A minibinder for a bacterial DUF1844 domain-containing protein

The starting design was a 75-residue minibinder that laid three helices and a long loop across a largely helical target, a bacterial DUF1844 domain-containing protein.

Target sequence: MSENIDTANAGSSAQKDHQHDHQNAEQVMAQIDAYSIALSFTMMLGQKAWICLGKVAADPKSGEVKVDLPQAQFSIDCMAAILDKLRGKINDREANEVQTMITNLRLNYVSTVNESEKK

Starting binder sequence: NEFFSFLSIFLEALQEALEDGDLTPEEIREKIFDAFADMFAPPEPFAPEDFADLTEEEALEAYDRVTRKRRRRRR

Here is the predicted structure of the unmutated complex.
Amino acid sequence: MSENIDTANAGSSAQKDHQHDHQNAEQVMAQIDAYSIALSFTMMLGQKAWICLGKVAADPKSGEVKVDLPQAQFSIDCMAAILDKLRGKINDREANEVQTMITNLRLNYVSTVNESEKK
Amino acid sequence: NEFFSFLSIFLEALQEALEDGDLTPEEIREKIFDAFADMFAPPEPFAPEDFADLTEEEALEAYDRVTRKRRRRRR
């Protein structure tokens, strides 16, 4: 008899951490999927867009704000394209949060254009 | 430098995920996403007041109208 689960011991599993640390670069690349990378870049583009809309300081030391509408538009459009590829590959909460940011970035872009034309 | 801030957030979230040892790729992604969301929360007026009631489609149409006008290829 037999099936001796014994050993599994996977048992010893809970404590098999000794192999995690030092050679993790290759393991990390194997564990990070492309969706995580794409989503991270989308968040970076969101921050860039806020900066280019003048909603976040362009120079943190001086607090200087510099509006750059072409860069804001490019960043927003890239975010939308990346999210389009991510749909169905990330969960709904993540996709909805990114979509909400894109929608608000677009509205702030429109608002910023309107403000620049009133002066 | 904001690029190095993004790198630090990414590496810290990844290090935390690796300490947990048993995370699936999806759980790792969610930890990284949440770290970015916390660090780079949207600025003050997230939605402009004049557009608070627009649907996603209406927002896109307003955006497209403005971006096409400014790019107008007719340059």

The binder's first helix covered target Val28, Ile32 and Met44. Its second set Arg29 and Phe33 against target Leu39 and Glu94. The loop ran past target Trp50 to Leu107, and the third helix placed Tyr63 among target Ile76, Arg106 and Tyr109. All structures and binding outcomes here are computational predictions, and none was measured.

The first variant combined L18G/R29I/E30Y/Y63P. Binder Leu18 had touched target Val28, Arg29 had formed a salt bridge with target Glu94, and Glu30 and Tyr63 had hydrogen-bonded to target Asn91 and Asp77, respectively. The set was expected to hurt binding greatly, and no reliable bound arrangement emerged. Proline may have disrupted the third helix while several polar anchors disappeared, but the effects could not be separated.

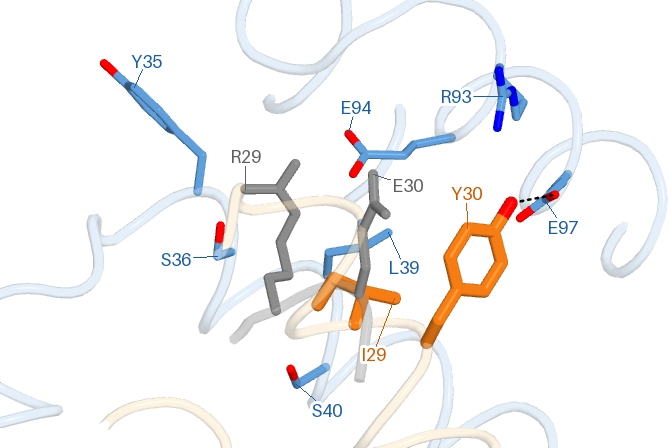
R29I and E30Y are shown with old side chains gray, new ones orange, and target residues, including Tyr35, Leu39 and Glu94, blue. These views use one predicted model apiece and draw its polar contacts as dashes; some don't hold up in repeat predictions, and the text doesn't count them.

In S5T/F46S, binder Ser5 had no lasting contact, while Phe46 had lain against target Trp50, Thr100, Met101 and Asn104. The pair was expected to help and became the running best. Thr5 stayed free, and Ser46 kept only the contact with target Asn104 and a backbone hydrogen bond to Asn108. Reduced packing does not explain a gain, though a smaller residue may have let the loop settle more easily.

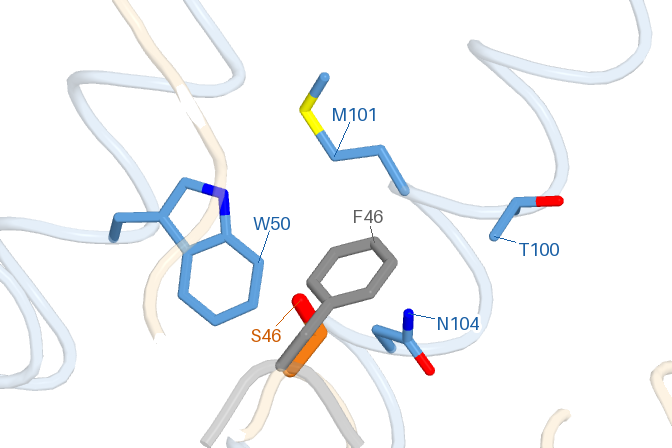
F46S is shown with target Trp50, Thr100, Met101 and Asn104.

F10Y/P48M replaced binder Phe10, which lay on target Ile32 and Ser40, and Pro48, which lay on target Leu107, Asn108 and Ser111. This was expected to hurt. Tyr10 kept only target Ser40, Met48 moved to target Asn104, and binder Ser46 lost its backbone hydrogen bond. Proline's rigidity may have been holding the loop in register.

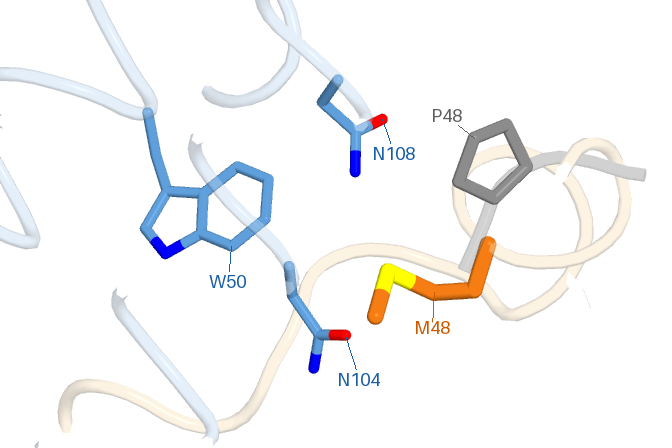
P48M appears near target Trp50, Asn104 and Asn108, with the old binder laid onto the new pose.

Next came I32P/F33M. Binder Ile32 had grazed target Ser40, and Phe33 had spanned target Leu39, Met43, Arg93, Glu94 and Glu97. The changes were expected to hurt severely. Pro32 still grazed the serine, but Met33 reached only target Leu39 and Met43. Both a proline within the helix and the missing aromatic ring were plausible causes.

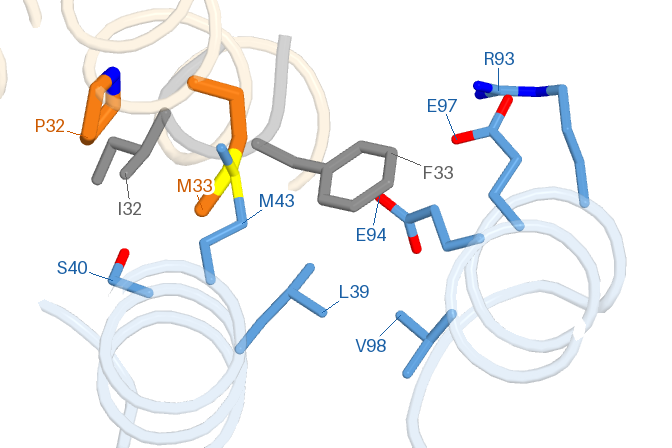
F33M and I32P are shown with target Leu39, Ser40, Met43 and Glu94.

Q15M/L18K/F36Q/F51Y altered the uninvolved binder Gln15, along with Leu18 on target Val28 and Gln31, Phe36 on target Ser40 and Met43, and Phe51 on target Leu107, Val110 and Ser111. Expected to help, all four changes joined the running best. Gln36 and Tyr51 preserved the old packing while adding hydrogen bonds to target Ser40 and Asn114, respectively. Met15 stayed free and Lys18 only brushed target Gln31, though the first helix gained contacts nearby. Meeting polar groups without giving up packing may have paid off, but no single change could be credited.

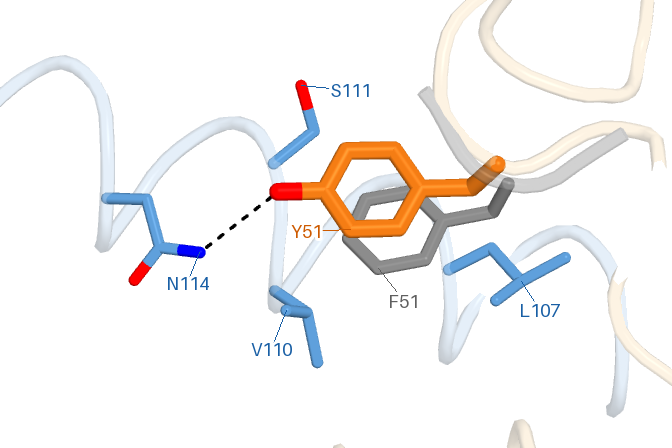
F51Y is shown with target Leu107, Val110, Ser111 and Asn114.

Before Q36M/A37M/F40M/P43I, binder Gln36 had bonded to target Ser40, Ala37 had grazed target Met43, Phe40 had covered target Met44 and Gln47, and Pro43 had met target Trp50. The variant was expected to hurt. Met36 lost the hydrogen bonds, Met37 and Met40 reached target Met101, and Ile43 left the tryptophan. The first helix also lost contacts, suggesting that added bulk at position 37 might have shifted the binder.

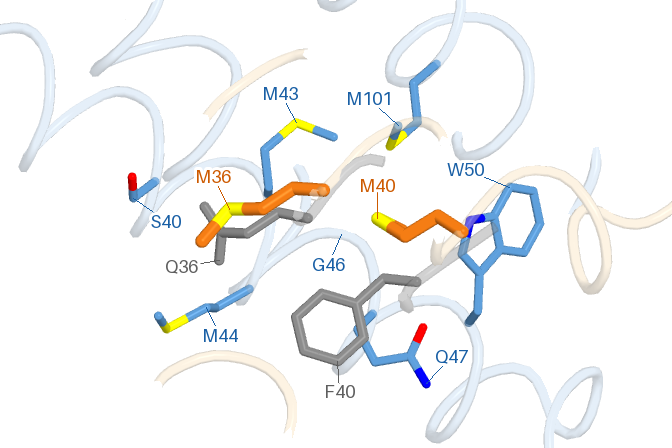
F40M and Q36M are shown with target Ser40, Met43, Gln47 and Met101.

F10Y/I28T/I32V/F40R involved binder Phe10 on target Val28 and Ser40, two isoleucines near target Ile32, and Phe40 on target Met44 and Gln47. Together they were expected to hurt. Arg40 gained a salt bridge to target Glu97 but approached the like-charged Arg93. Tyr10 shifted to target Met29 and Ile32, while binder Thr28 and Val32 touched little. The new ion pair apparently could not offset the disturbed packing.

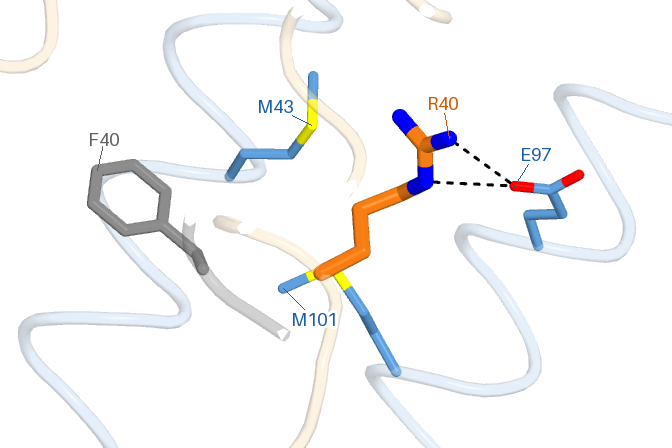
F40R appears near target Met43, Glu97 and Met101, with the old binder laid onto the new pose.

F10H/E30Y changed the same binder Phe10 together with Glu30, which had bonded to target Asn91 and paired with Arg93. This was expected to hurt binding. His10 hydrogen-bonded to target Ser40 and Tyr30 to target Arg93, but that arginine lost its salt bridges to binder positions 30 and 34. Neutral hydrogen bonds were perhaps a poor exchange for charge pairing.

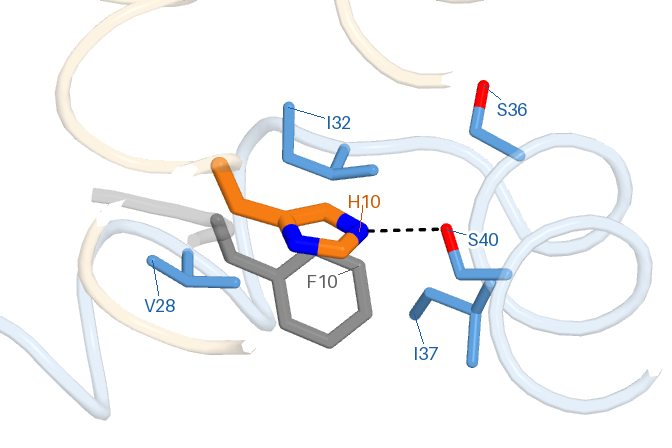
F10H is shown with target Val28, Ile32 and Ser40.

In F6A/M15S/Q36M/E56D, binder Phe6 had rested on target Phe41 and Met44, Met15 had been free, Gln36 had bonded to target Ser40, and Glu56 had touched target Gln99. Predicted binding was about unchanged, so the running best stayed. Ala6 made little contact, Met36 traded hydrogen bonds for packing on target Met44, and Asp56 bonded to target Thr103. The Gln36 hydrogen bonds thus seemed replaceable.

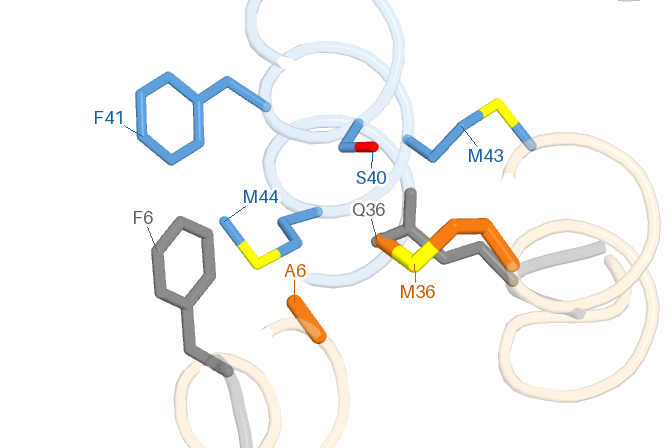
Q36M and F6A are shown with target Ser40, Phe41, Met43 and Met44.

F6A/P45M again removed the binder ring from target Phe41 and Met44, and replaced a proline that had no stable partner. It was expected neither to help nor to hurt. Met45 reached target Trp50, and the Ala6 backbone bonded to target Gln47. The first helix gained contacts around target Met44 while losing others around Val28, probably an even trade.

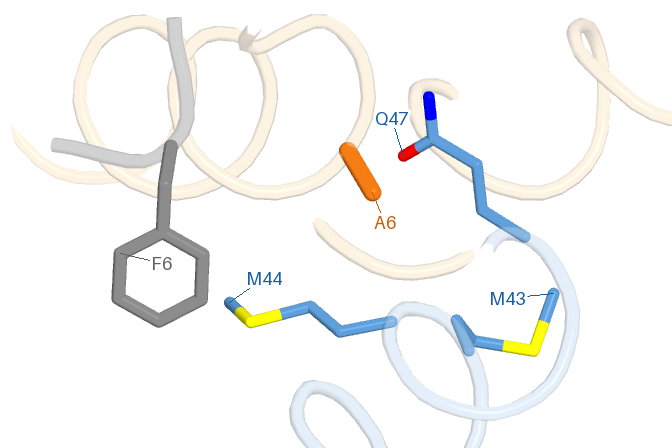
F6A appears near target Met43, Met44 and Gln47, with the old binder laid onto the new pose.

F6A/F40M/P43I/V66R replaced both binder phenylalanines on target Met44, Pro43 on target Trp50, and Val66 on target Tyr109, Val110 and Val113. Little difference was expected, and the changes were not kept. Met40 retained target Gln47, Ile43 met target Val56, and Arg66 bonded to target Asn114 and paired with Glu117. These polar gains may have balanced lost packing.

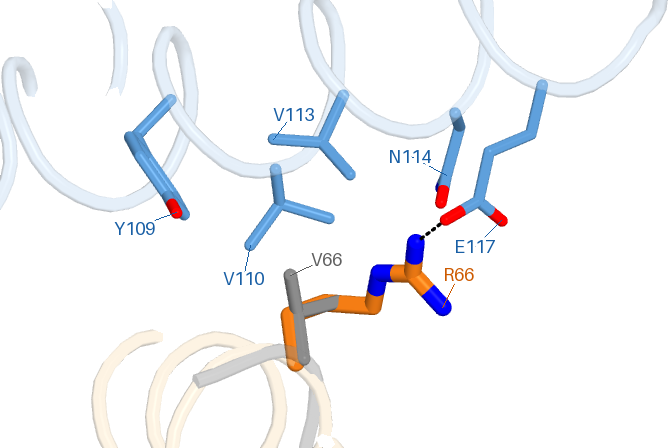
V66R is shown with target Tyr109, Val110, Asn114 and Glu117.

R29H/P42G replaced binder Arg29, which stretched along target Tyr35, Ser36, Leu39 and Ile90 to pair with Glu94, and Pro42, which sat on target Trp50. The pair was expected to hurt. His29 hydrogen-bonded to target Ser36 and Glu94 but lost the salt bridge and hydrophobic neighbours, while Gly42 scarcely reached the tryptophan. Shorter reach and a looser loop could both have contributed.

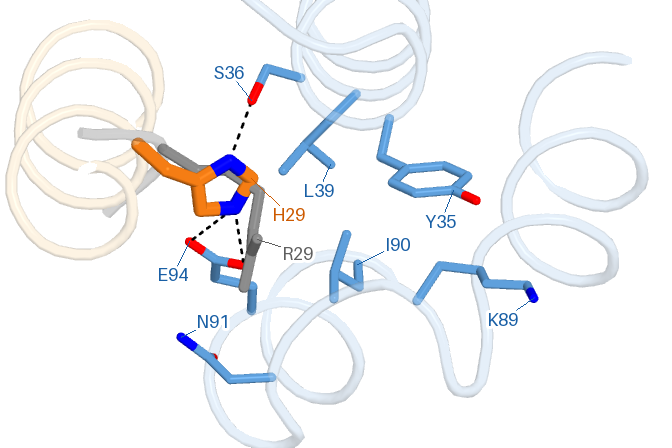
R29H is shown with target Tyr35, Ser36, Leu39 and Glu94.

Before E30Q/F33L/A47H/R70N, binder Glu30 had engaged target Asn91 and Arg93, and Phe33 had sat among target Leu39, Met43, Glu94, Glu97 and Val98. Binder Ala47 and Arg70 had only skimmed the surface. The variant was expected to hurt substantially. Gln30 lost its partners and Leu33 kept only target Leu39, while His47 stayed peripheral and Asn70 bonded to target Tyr109. The second-helix losses were the likelier cause.

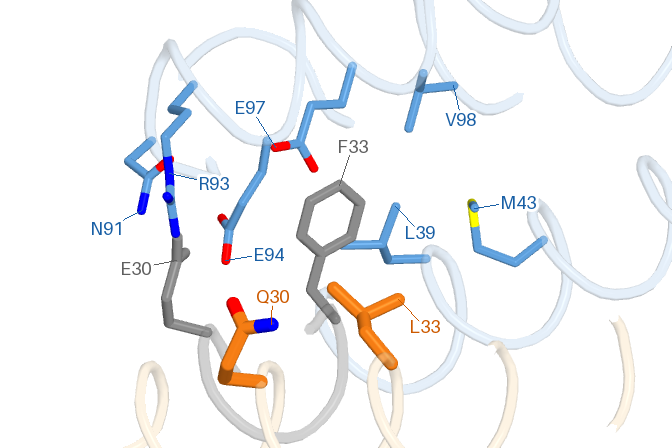
F33L and E30Q are shown with target Leu39, Met43, Asn91 and Arg93.

F6Y/L11I/E30R/R70V altered binder Phe6 on target Phe41 and Met44, Leu11 on target Asn24 and Val28, Glu30 at target Arg93, and Arg70 near target Tyr109. These changes were expected to hurt. Tyr6 met target Met44 and Gln47, and Val70 found target Val113, but Ile11 lost contact. Arg30 now faced target Arg93, probably turning attraction into repulsion.

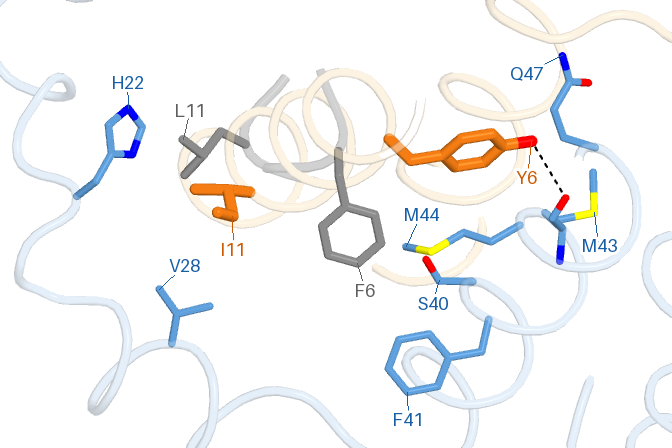
F6Y and L11I are shown with target Val28, Phe41, Met44 and Gln47.

In Y51H/A62I, binder Tyr51 had covered target Leu107, Val110 and Ser111 and bonded to Asn114, while Ala62 had touched target Val110. No clear effect on binding was expected, and the running best stood. His51 kept only target Leu107 and Ile62 stayed on the valine. New hydrogen bonds from binder Asp50 and Arg70 to target Ser111 and Tyr109 may have compensated, so the tyrosine's bond did not appear essential.

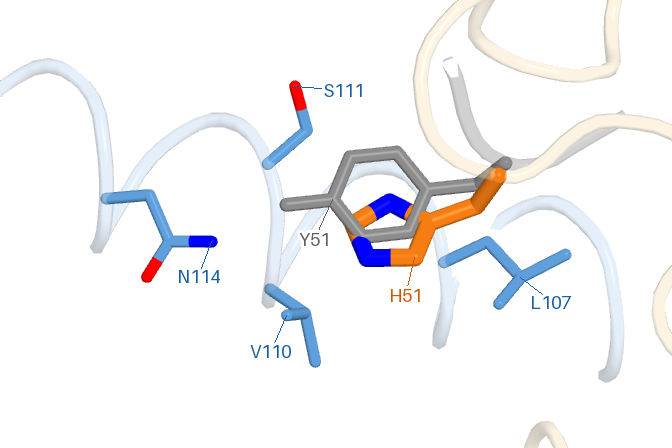
Y51H is shown with target Leu107, Val110, Ser111 and Asn114.

Q36S/A37F/S46T/A47L changed binder Gln36 at target Ser40, Ala37 beside target Met43, and Ser46 and Ala47 by target Asn104 and Asn108. The combination was expected to hurt. Phe37 reached target Met101 and Leu47 target Leu107, but Ser36 and Thr46 lacked their predecessors' hydrogen bonds. As with A37M, bulk at position 37 accompanied a setback, suggesting limited room there.

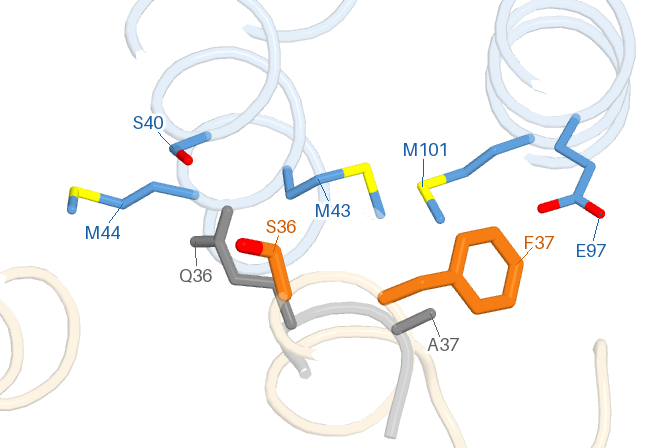
Q36S and A37F are shown with target Ser40, Met43 and Met101.

E30D/F33L shortened binder Glu30, the partner of target Asn91 and Arg93, and removed the ring lying between target Leu39 and Val98. It was expected to hurt badly. Asp30 lost both partners yet remained near the like-charged target Glu94, and Leu33 reached only target Leu39 and Met43. Preserving charge and hydrophobicity was apparently insufficient without the original reach.

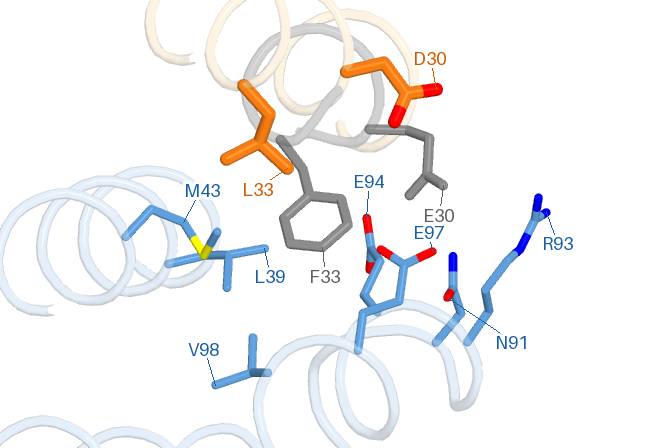
F33L and E30D are shown with target Leu39, Met43, Arg93 and Glu94.

R29Q/V66L replaced the binder arginine paired with target Glu94 and the valine on target Tyr109, Val110 and Val113. This variant was expected to hurt. Gln29 hydrogen-bonded to target Ser36 and Glu94 but gave up the salt bridge, Tyr35 and Ile90, while Leu66 left target Tyr109. Since variants with unchanged predictions had also lost that tyrosine contact, position 29 was the stronger suspect.

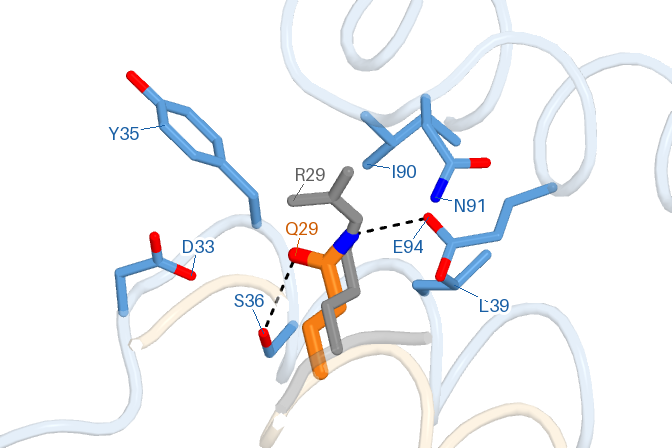
R29Q is shown with target Tyr35, Ser36, Ile90 and Glu94.

In I28Q/P48R/Y51L/A62M, binder Ile28 had grazed target Ile32, Pro48 and Tyr51 had shared target Leu107 and Ser111, and Ala62 had touched target Val110. The set was expected to hurt greatly. Gln28 was free and Met62 kept the valine. Arg48 paired with target Glu115 but neared Lys118, and Leu51 hardly reached target Leu107. Uncovering that leucine from both loop positions probably outweighed the new salt bridge.

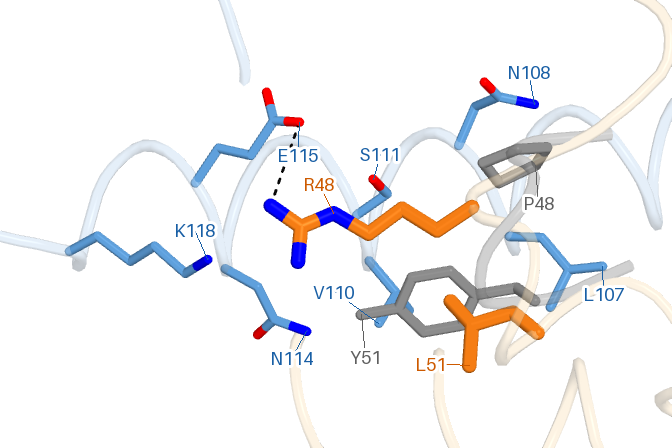
P48R and Y51L are shown with target Leu107, Ser111, Glu115 and Lys118.

The best design overall carried S5T/Q15M/L18K/F36Q/F46S/F51Y. Its interface was modelled with confidence, and it was predicted to bind far better than the starting design.

Final binder sequence: NEFFTFLSIFLEALMEAKEDGDLTPEEIREKIFDAQADMFAPPEPSAPEDYADLTEEEALEAYDRVTRKRRRRRR

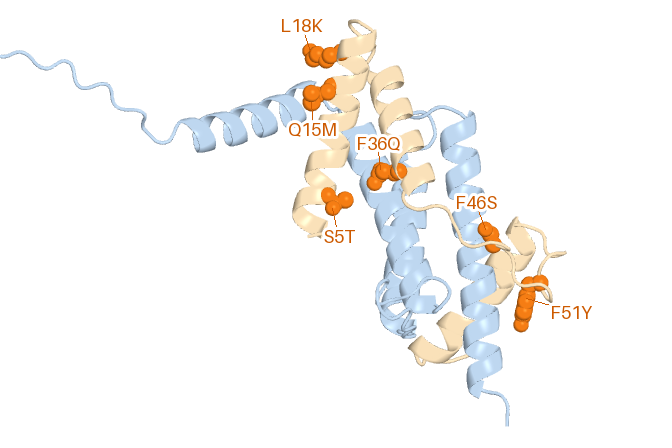
The whole final complex is shown with the target pale blue, the binder pale orange and side chains that differ from the start as orange spheres.

The predictions favored a second binder helix with a long, positive Arg29 reaching target Glu94, a full-length acidic Glu30 at target Asn91 and Arg93, and an aromatic Phe33 spanning target Leu39 to Val98. Every variant replacing Phe33 was expected to hurt greatly, although each carried other changes. They also favored binder Phe10 over more polar rings, Pro42 on target Trp50, and Pro48 with an aromatic residue at 51 over target Leu107. Binder Tyr63 appeared to anchor the third helix at target Asp77, but its role was never isolated.

Serine at binder position 46 and glutamine at 36 accompanied predicted gains, while Met36, Ala6 and Arg66 were tolerated in combination. The predictions argued against prolines within helices, bulk at binder position 37, positive charge beside target Arg93, and new salt bridges gained at the expense of packing on target Leu107.